Our target is a serine-threonine/tyrosine-protein kinase catalytic domain-containing protein from the fabids, and the sequence may cover just one domain of it. The site is a mostly helical surface where leucines and isoleucines lie alongside polar and charged side chains.

Here is the target: MLKINAKSDVYSYGVVLLEIITRKRPVDPSFTDGQHVIQWVRGHLKSKKDPVEILDPKLQGYPDTQIQEMLQALGISLLCTSNWADDRPTMKDMMALLREI

And here is the starting binder, a nanobody: QVQLVESGGGLVQPGGSLRLSCAASGFTFRYGSMGWFRQDPGKEREFVAALLVVDGTTAYADSVKGRFTISRDNAKNTLYLQMNNPKPEDTAVYYCARTLNIFIYDPNTPKTYWGQGTQVTVSS

Co-folded model of the target and the binder:
Amino acid sequence: MLKINAKSDVYSYGVVLLEIITRKRPVDPSFTDGQHVIQWVRGHLKSKKDPVEILDPKLQGYPDTQIQEMLQALGISLLCTSNWADDRPTMKDMMALLREI
Amino acid sequence: QVQLVESGGGLVQPGGSLRLSCAASGFTFRYGSMGWFRQDPGKEREFVAALLVVDGTTAYADSVKGRFTISRDNAKNTLYLQMNNPKPEDTAVYYCARTLNIFIYDPNTPKTYWGQGTQVTVSS
């Protein structure tokens, strides 16, 4: 179905966003037991660690407003990488969410 | 234009129950963290409950855990706060809030959108 294919494109975009935000590869050598960056991010958030730790460490000197924009982008990337395609935004909705930042 | 409209406030007796509603429009409702805050006159808004963008994870202020429940109905674009066993200390104006940030605990989170508020009064 065209909707399912468009949702797969959104998923791929979400993974690219995660790579940009975290500076980690999808299966990064720093991750334990070969986990995917999606699992790494979601695990970090479930353990209630500070989400700033997920961001590229080089961003720590940046203004708070830019850090908050990156955290908002992180949220969008997690929506885009939902396990179920129907839970993911469309490409149009993803672009609209990114413009809200 | 993001709009959040709270309803369902009013007078409630201790030990009773009340459900607040927040009708949302002007954004894609199922995306974004939403929450409830409350405010006494002359004080800062205080966090009550959140429904986070990540897989619907919920969070509650310690003072309301086990008594209040946050939920949403995506078909109706509506966020709810079920207030069971309210106490006089829960008397406040309750505000619905929305942000794209993955957390919504701090009322000063950038680009947080607010409703007008609805008064809840728990009789003593």

We number each chain sequentially, with no antibody numbering scheme. Every structure and outcome here is a computational prediction, and none comes from an assay.

At the outset, the nanobody's CDR1 sits by the target's L79, P89, D93 and L97, and CDR2 meets L78 and L79. CDR3 stretches from L45 and P51 across to Q68, Q72 and E100. Each trial makes a change to the best design so far, which we call the template.

## Trial 1: Y31D

In terms of predicted binding, Y31D is a step backward from the template. The binder's Y31, in CDR1, rests against the target's L79, P89, D93 and L97. With aspartate there, no reliable pose emerges. Presumably the short, charged side chain cannot cover that largely hydrophobic patch, and it may also repel D93. We keep tyrosine.

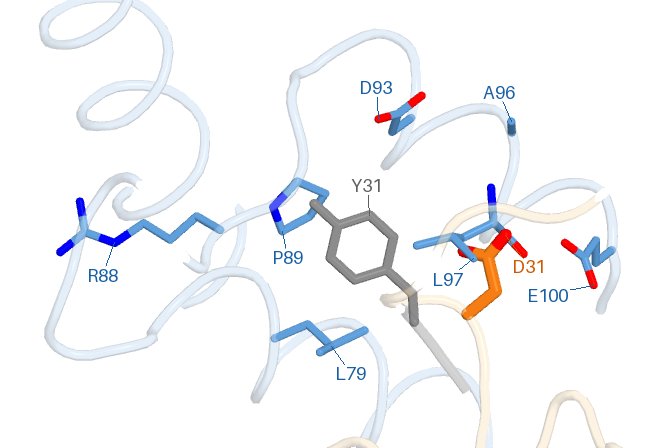
Y31D laid onto the template's pose near L79, P89, D93 and L97, with the old side chain gray, the new one orange and target residues blue. Only one of the repeated predictions is pictured each time, with dashes for its possible hydrogen bonds; some don't hold up in repeat predictions, and the text doesn't count them.

## Trial 2: L100S

According to the prediction, the L100S variant binds the target worse than the template. The binder's L100, in CDR3, lies against the target's Q72 and E100, and the serine variant has no dependable placement. Serine is small and polar, so it probably gives up useful nonpolar contact. Leucine stays.

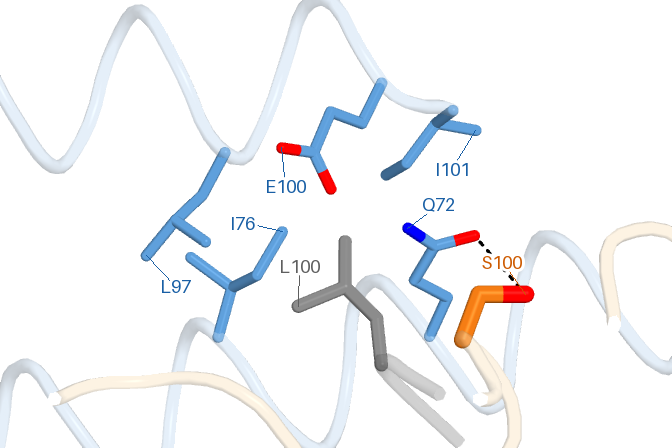
L100S with the target's Q72, I76, L97 and E100.

## Trial 3: I102P

The I102P change seems to help predicted binding. Isoleucine at this CDR3 position touches the target's L45, P51 and L74. Proline keeps L45 and L74, leaves P51, and picks up G75 and L78. Its compact ring may fit well where glycine leaves room on the helix, and it may also stiffen the loop. This variant becomes the template.

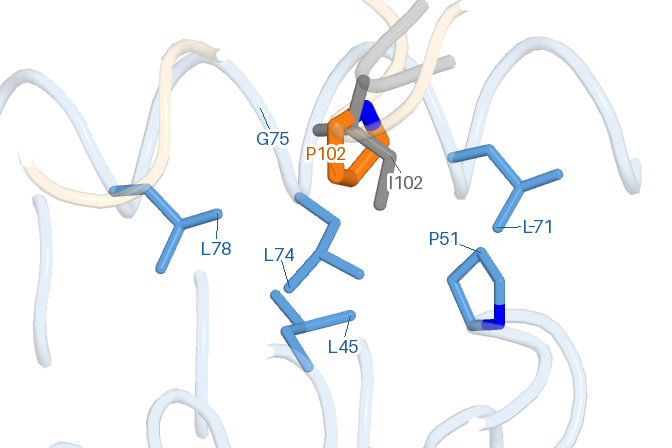
I102P among the target's L45, P51, L74, G75 and L78.

## Trial 4: G32Y

According to the prediction, G32Y makes the binder better at holding the target. Glycine in CDR1 only grazes the target's L79, whereas tyrosine leans on L97 and hydrogen bonds to E100. It appears to fill unused space with a ring for the leucine and a hydroxyl for the glutamate.

The rest of the binder adjusts. R30 gains a hydrogen bond to the backbone of the target's D87, V54 trades the target's L45 for L78, and F103 reaches the target's I54, while L100 loses the target's E100. We carry Y32 forward alongside P102.

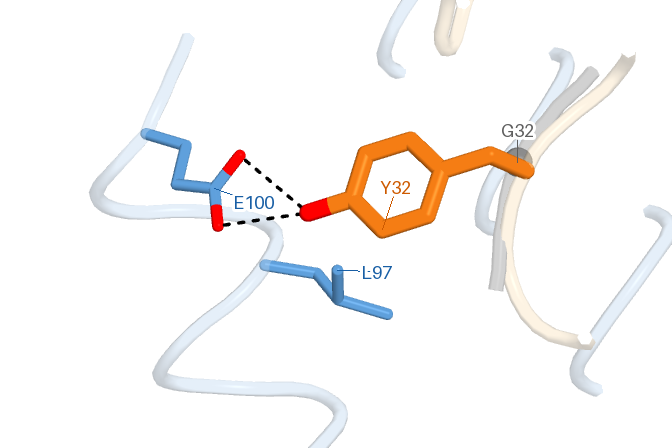
G32Y beside the target's L97 and E100.

## Trial 5: Y31D

Applied to this newer template, Y31D is predicted to be highly detrimental to binding. The binder's Y31 now hydrogen bonds to the target's D93 as well as contacting L79, P89, D93 and L97. Aspartate again leaves the binder without a trustworthy pose, so the additions at 32 and 102 evidently cannot make up for this tyrosine. It stays.

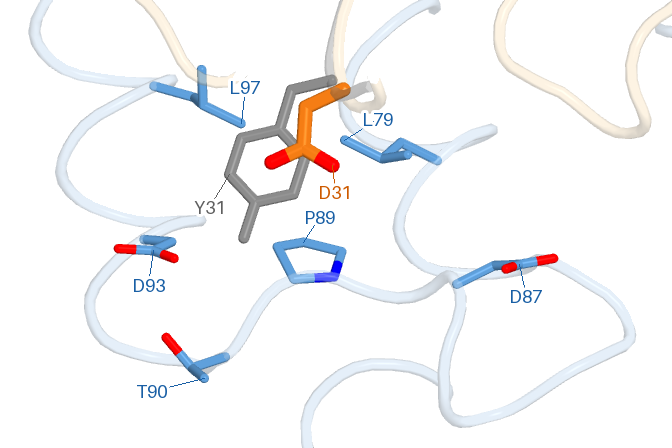
Y31D laid onto the template's pose, with the target's L79, P89, D93 and L97.

## Trial 6: N101G

In terms of predicted binding, N101G is neither a gain nor a loss. The binder's N101, in CDR3, hydrogen bonds to the target's Q68 and sits against L71. Glycine merely brushes L71, Q72 and G75, and the binder's F103 loses the target's L45 and I54. That these losses cost so little suggests the asparagine is dispensable. With nothing gained, the template stands.

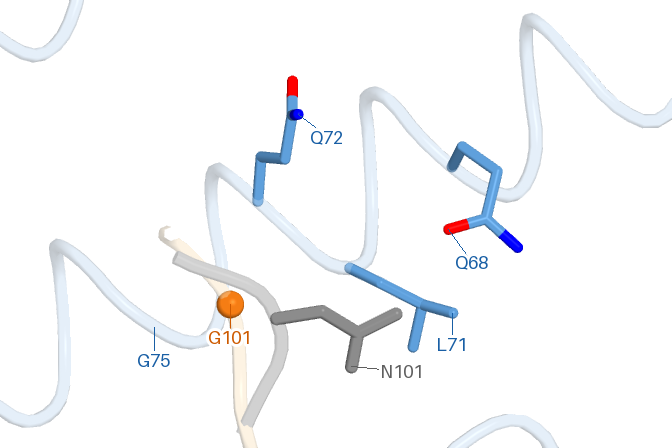
N101G near the target's Q68, L71, Q72 and G75.

## Trial 7: R30I

According to the prediction, the R30I variant binds about as well as the template. In CDR1, arginine's hydrogen bond to the backbone of the target's D87 gives way to a faint contact between isoleucine and L79. The binder's K65 also comes near the target's K48, another positive charge. Neither shift seems to matter much, and we keep R30.

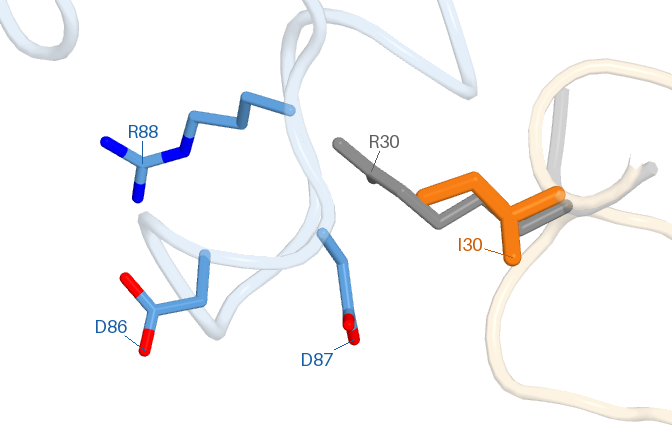
R30I near the target's D86, D87 and R88.

## Trial 8: Y32N

The Y32N change seems to hurt predicted binding badly. Asparagine hardly reaches the target's L97, and the tyrosine's hydrogen bond to E100 is gone. The binder's R30, L100 and P102 also lose the target's D87, I76 and L74, respectively. Asparagine can form hydrogen bonds, but it is probably too short to make this one. We keep Y32.

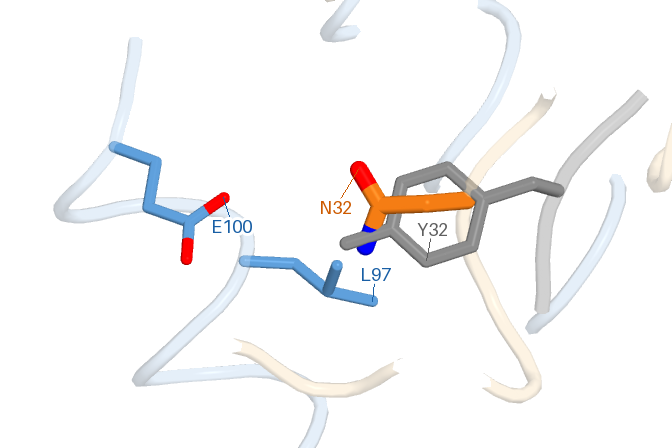
Y32N with the target's L97 and E100.

## Trial 9: R30Y

According to the prediction, R30Y makes the binder no better or worse at holding the target. Tyrosine skims the target's L79 and D87 without replacing arginine's hydrogen bond to the D87 backbone. Since a branched side chain and an aromatic one both pass here, that bond probably contributes little. The template is unchanged.

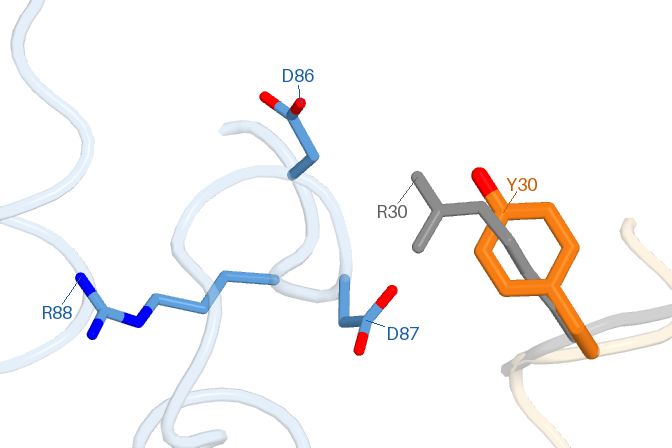
R30Y beside the target's D86, D87 and R88.

## Trial 10: Y105F

Applied to this binder, Y105F is predicted to be detrimental to binding. The change removes just a hydroxyl from CDR3, and neither side chain has a consistent contact with the target, so direct contacts do not explain the result. Elsewhere, the binder's R30, L100 and P102 lose the target's D87, I76 and L74, though L100 regains the target's E100. The hydroxyl may help position the loop, and we retain it.

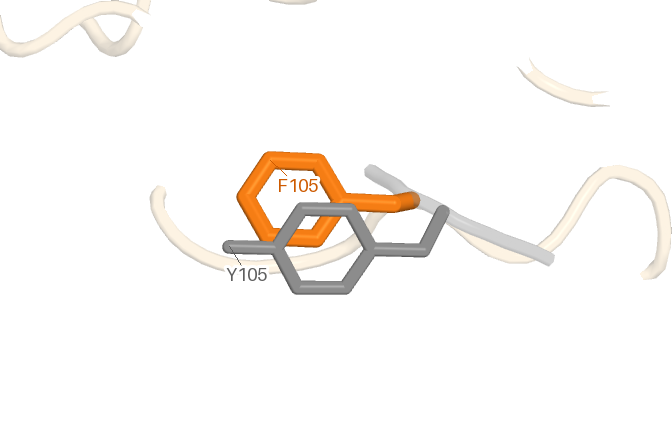
Y105F with the earlier binder laid onto the new pose, and no target residue near enough to draw.

## Trial 11: L100K

In terms of predicted binding, L100K is a large step backward. In this template, the binder's L100 nestles against the target's Q72 and I76. With lysine, the complex has no convincing arrangement, even though the target's acidic E100 is nearby. Taken with the serine result, this suggests the position needs hydrophobic bulk and tolerates a polar end poorly. Leucine stays.

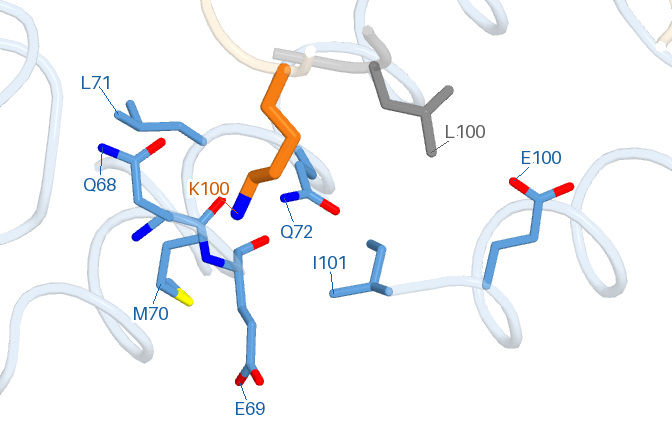
L100K laid onto the template's pose near the target's Q68, L71, Q72 and E100.

## Trial 12: Y32L

According to the prediction, the Y32L variant binds far worse than the template. Leucine keeps neither the contact with the target's L97 nor the hydrogen bond to E100. The binder's R30 also loses the target's D87, and F103 loses I54. So hydrophobicity alone appears insufficient. Glycine, asparagine and leucine all lack tyrosine's long reach and terminal hydroxyl, though we cannot say which matters more. Y32 remains.

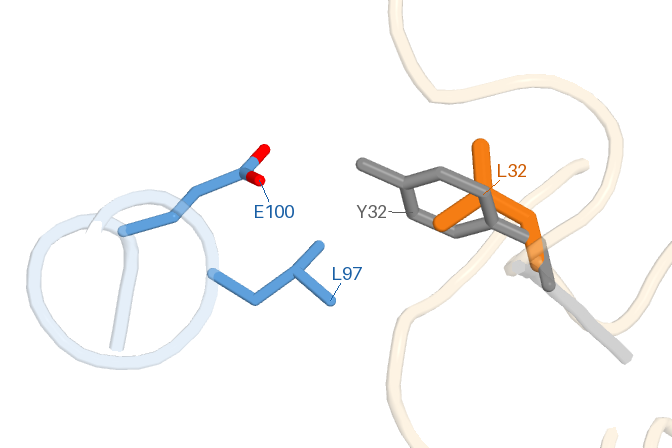
Y32L facing the target's L97 and E100.

## Trial 13: V53P

The V53P change seems to improve predicted binding. In the template, this CDR2 valine makes only glancing contact with the target's L79, while proline settles against it. The nonpolar ring suits a leucine partner, and its restricted backbone may hold the loop in a useful shape. P53 joins Y32 and P102 in the new template.

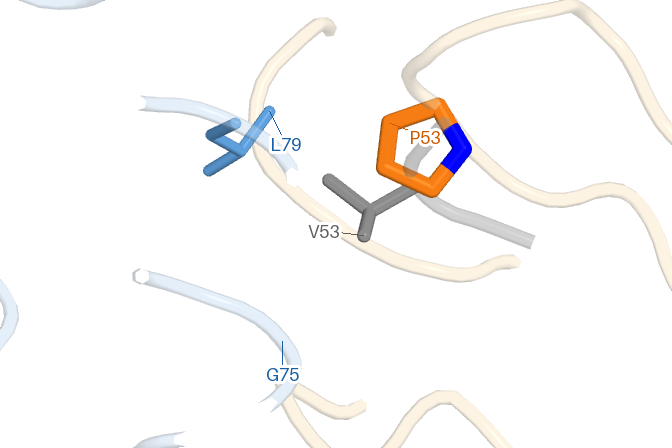
V53P next to the target's G75 and L79.

## Trial 14: Y31I

According to the prediction, Y31I makes the binder much worse at holding the target. Isoleucine still touches the target's L79, D93 and L97, but it loses P89 and the hydrogen bond to D93. The binder's R30 finds the target's R88 backbone, and Y32 and L100 gain contact with the target's E100. Meanwhile, the binder's L52, L100 and N101 come away from L45, I76 and L71. A smaller hydrophobic side chain apparently cannot stand in for tyrosine, which we keep.

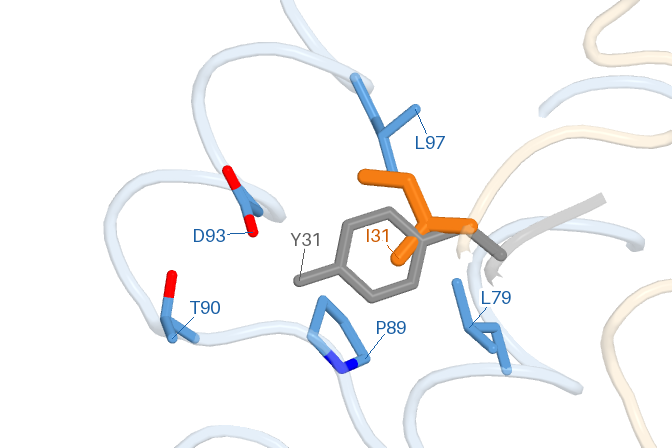
Y31I among the target's L79, P89, D93 and L97.

## Trial 15: N101Q

Applied to this binder, N101Q is predicted to be roughly neutral for binding. Glutamine preserves the hydrogen bond to the target's Q68 and the contact with L71, and adds Q72. The binder's T57 gains the target's K46, and K111 bonds to the target's I101 backbone. Against that, the binder's L52 loses L45, and F103 loses P51 and I54. As with glycine, the position looks tolerant. We stay with N101.

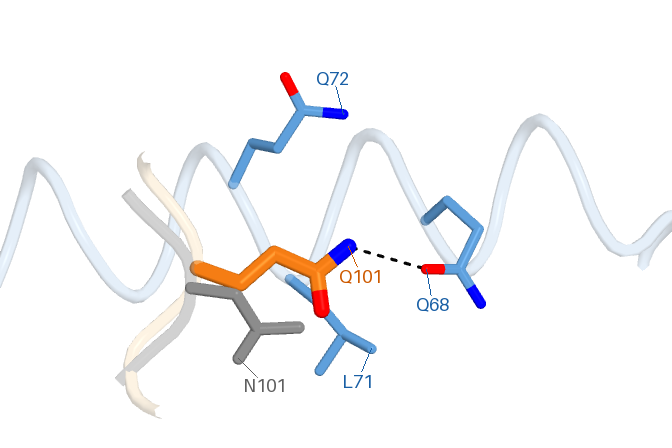
N101Q with the target's Q68, L71 and Q72.

## Trial 16: Y31V

In terms of predicted binding, Y31V is a major setback. Valine touches the target's L79, P89 and L97 but lets go of D93, and the pose shifts. The binder's T28 now contacts and hydrogen bonds to D93, while R30 approaches the target's similarly charged K7. The binder's L52, L100 and N101 again lose L45, I76 and L71. Every replacement tried lacks both the ring and the hydroxyl, so the two may work together to seat the binder. Y31 stays.

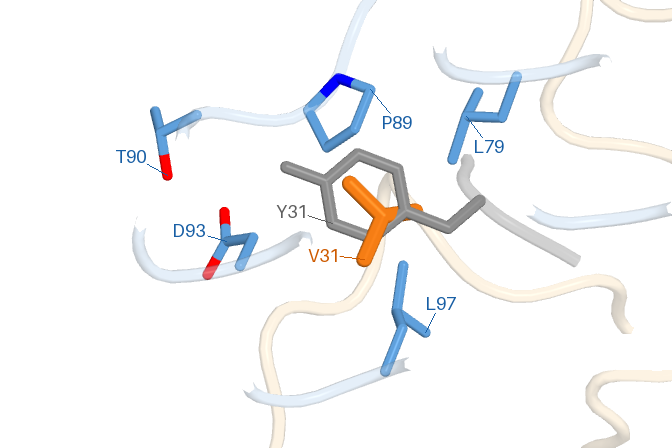
Y31V near the target's L79, P89, D93 and L97.

## Trial 17: R98L

According to the prediction, the R98L variant binds much more weakly than the template. The binder's R98, at the start of CDR3, forms a salt bridge with the target's E100. Leucine is shorter and uncharged, and makes no lasting contact. The binder's Y32 and L100 also lose the target's L97 and I76, so the bridge may help hold its neighbours in place. We keep arginine.

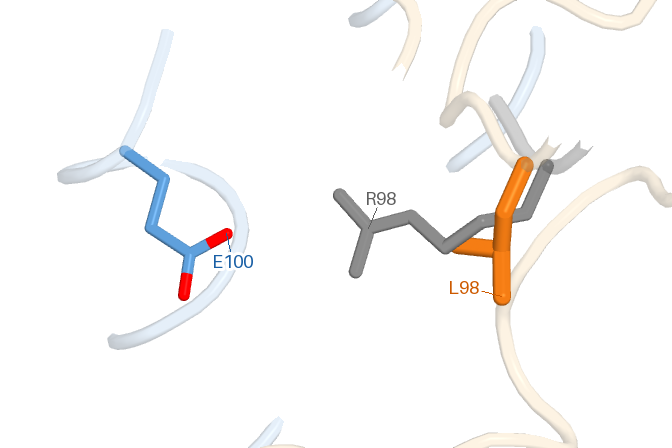
R98L opposite the target's E100.

## Trial 18: L52Y

The L52Y change seems to hurt predicted binding. The binder's L52, in CDR2, meets the target's L45, while tyrosine finds no stable partner. A new hydrogen bond from the binder's K111 to the target's I101 backbone does not make up the difference. The larger ring may simply fit poorly where leucine meets leucine, and L52 stays.

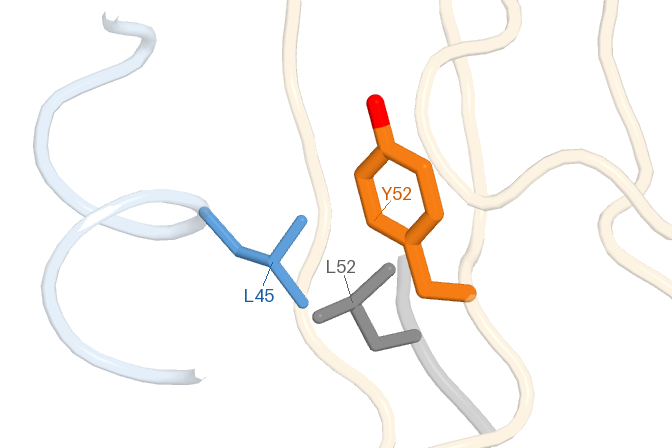
L52Y beside the target's L45.

## What this target wants

The best design carries G32Y/V53P/I102P. It is predicted to bind far better than the starting nanobody, with a confidently modelled interface.

Here is its sequence: QVQLVESGGGLVQPGGSLRLSCAASGFTFRYYSMGWFRQDPGKEREFVAALLPVDGTTAYADSVKGRFTISRDNAKNTLYLQMNNPKPEDTAVYYCARTLNPFIYDPNTPKTYWGQGTQVTVSS

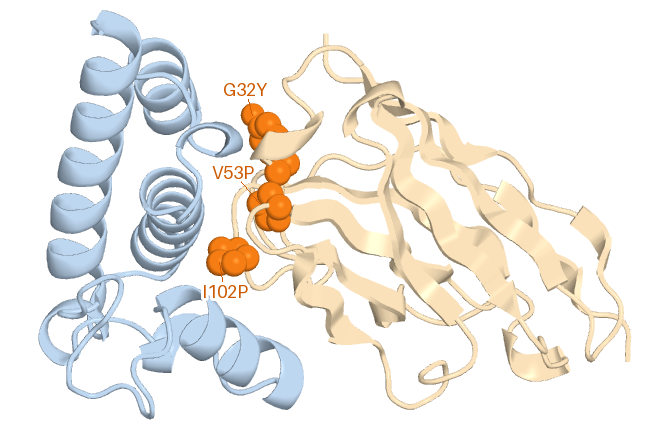
The final complex, with the target pale blue, the binder pale orange and the side chains that differ from the start as orange spheres.

The predictions favor tyrosines at binder positions 31 and 32, each combining ring contact with a hydrogen bond to an acid. Y31 covers the target's L79, P89 and L97 and bonds to D93, while Y32 lies on L97 and bonds to E100. They also favor a long, positive side chain at 98 to pair with that same glutamate.

Along the hydrophobic surface, they favor compact nonpolar residues. The binder's L52 meets the target's L45, P53 meets L79, L100 meets Q72, I76 and L97, and P102 meets V41, L74, G75 and L78. Tyrosine is preferred at 105, and in the final model it lies against the target's L45, K48 and P51 and bonds to the K49 backbone. That model also has the binder's F103 in the patch around L45, P51 and I54, and its D55 in a salt bridge with R42, though no trial changes either.

Binder positions 30 and 101 tolerate the substitutions tried, despite their hydrogen bonds. What the predictions advise against is shrinking either CDR1 tyrosine, putting a polar or charged residue at 100, swapping the arginine at 98 for leucine, bringing a bulky ring to 52, or removing the hydroxyl at 105.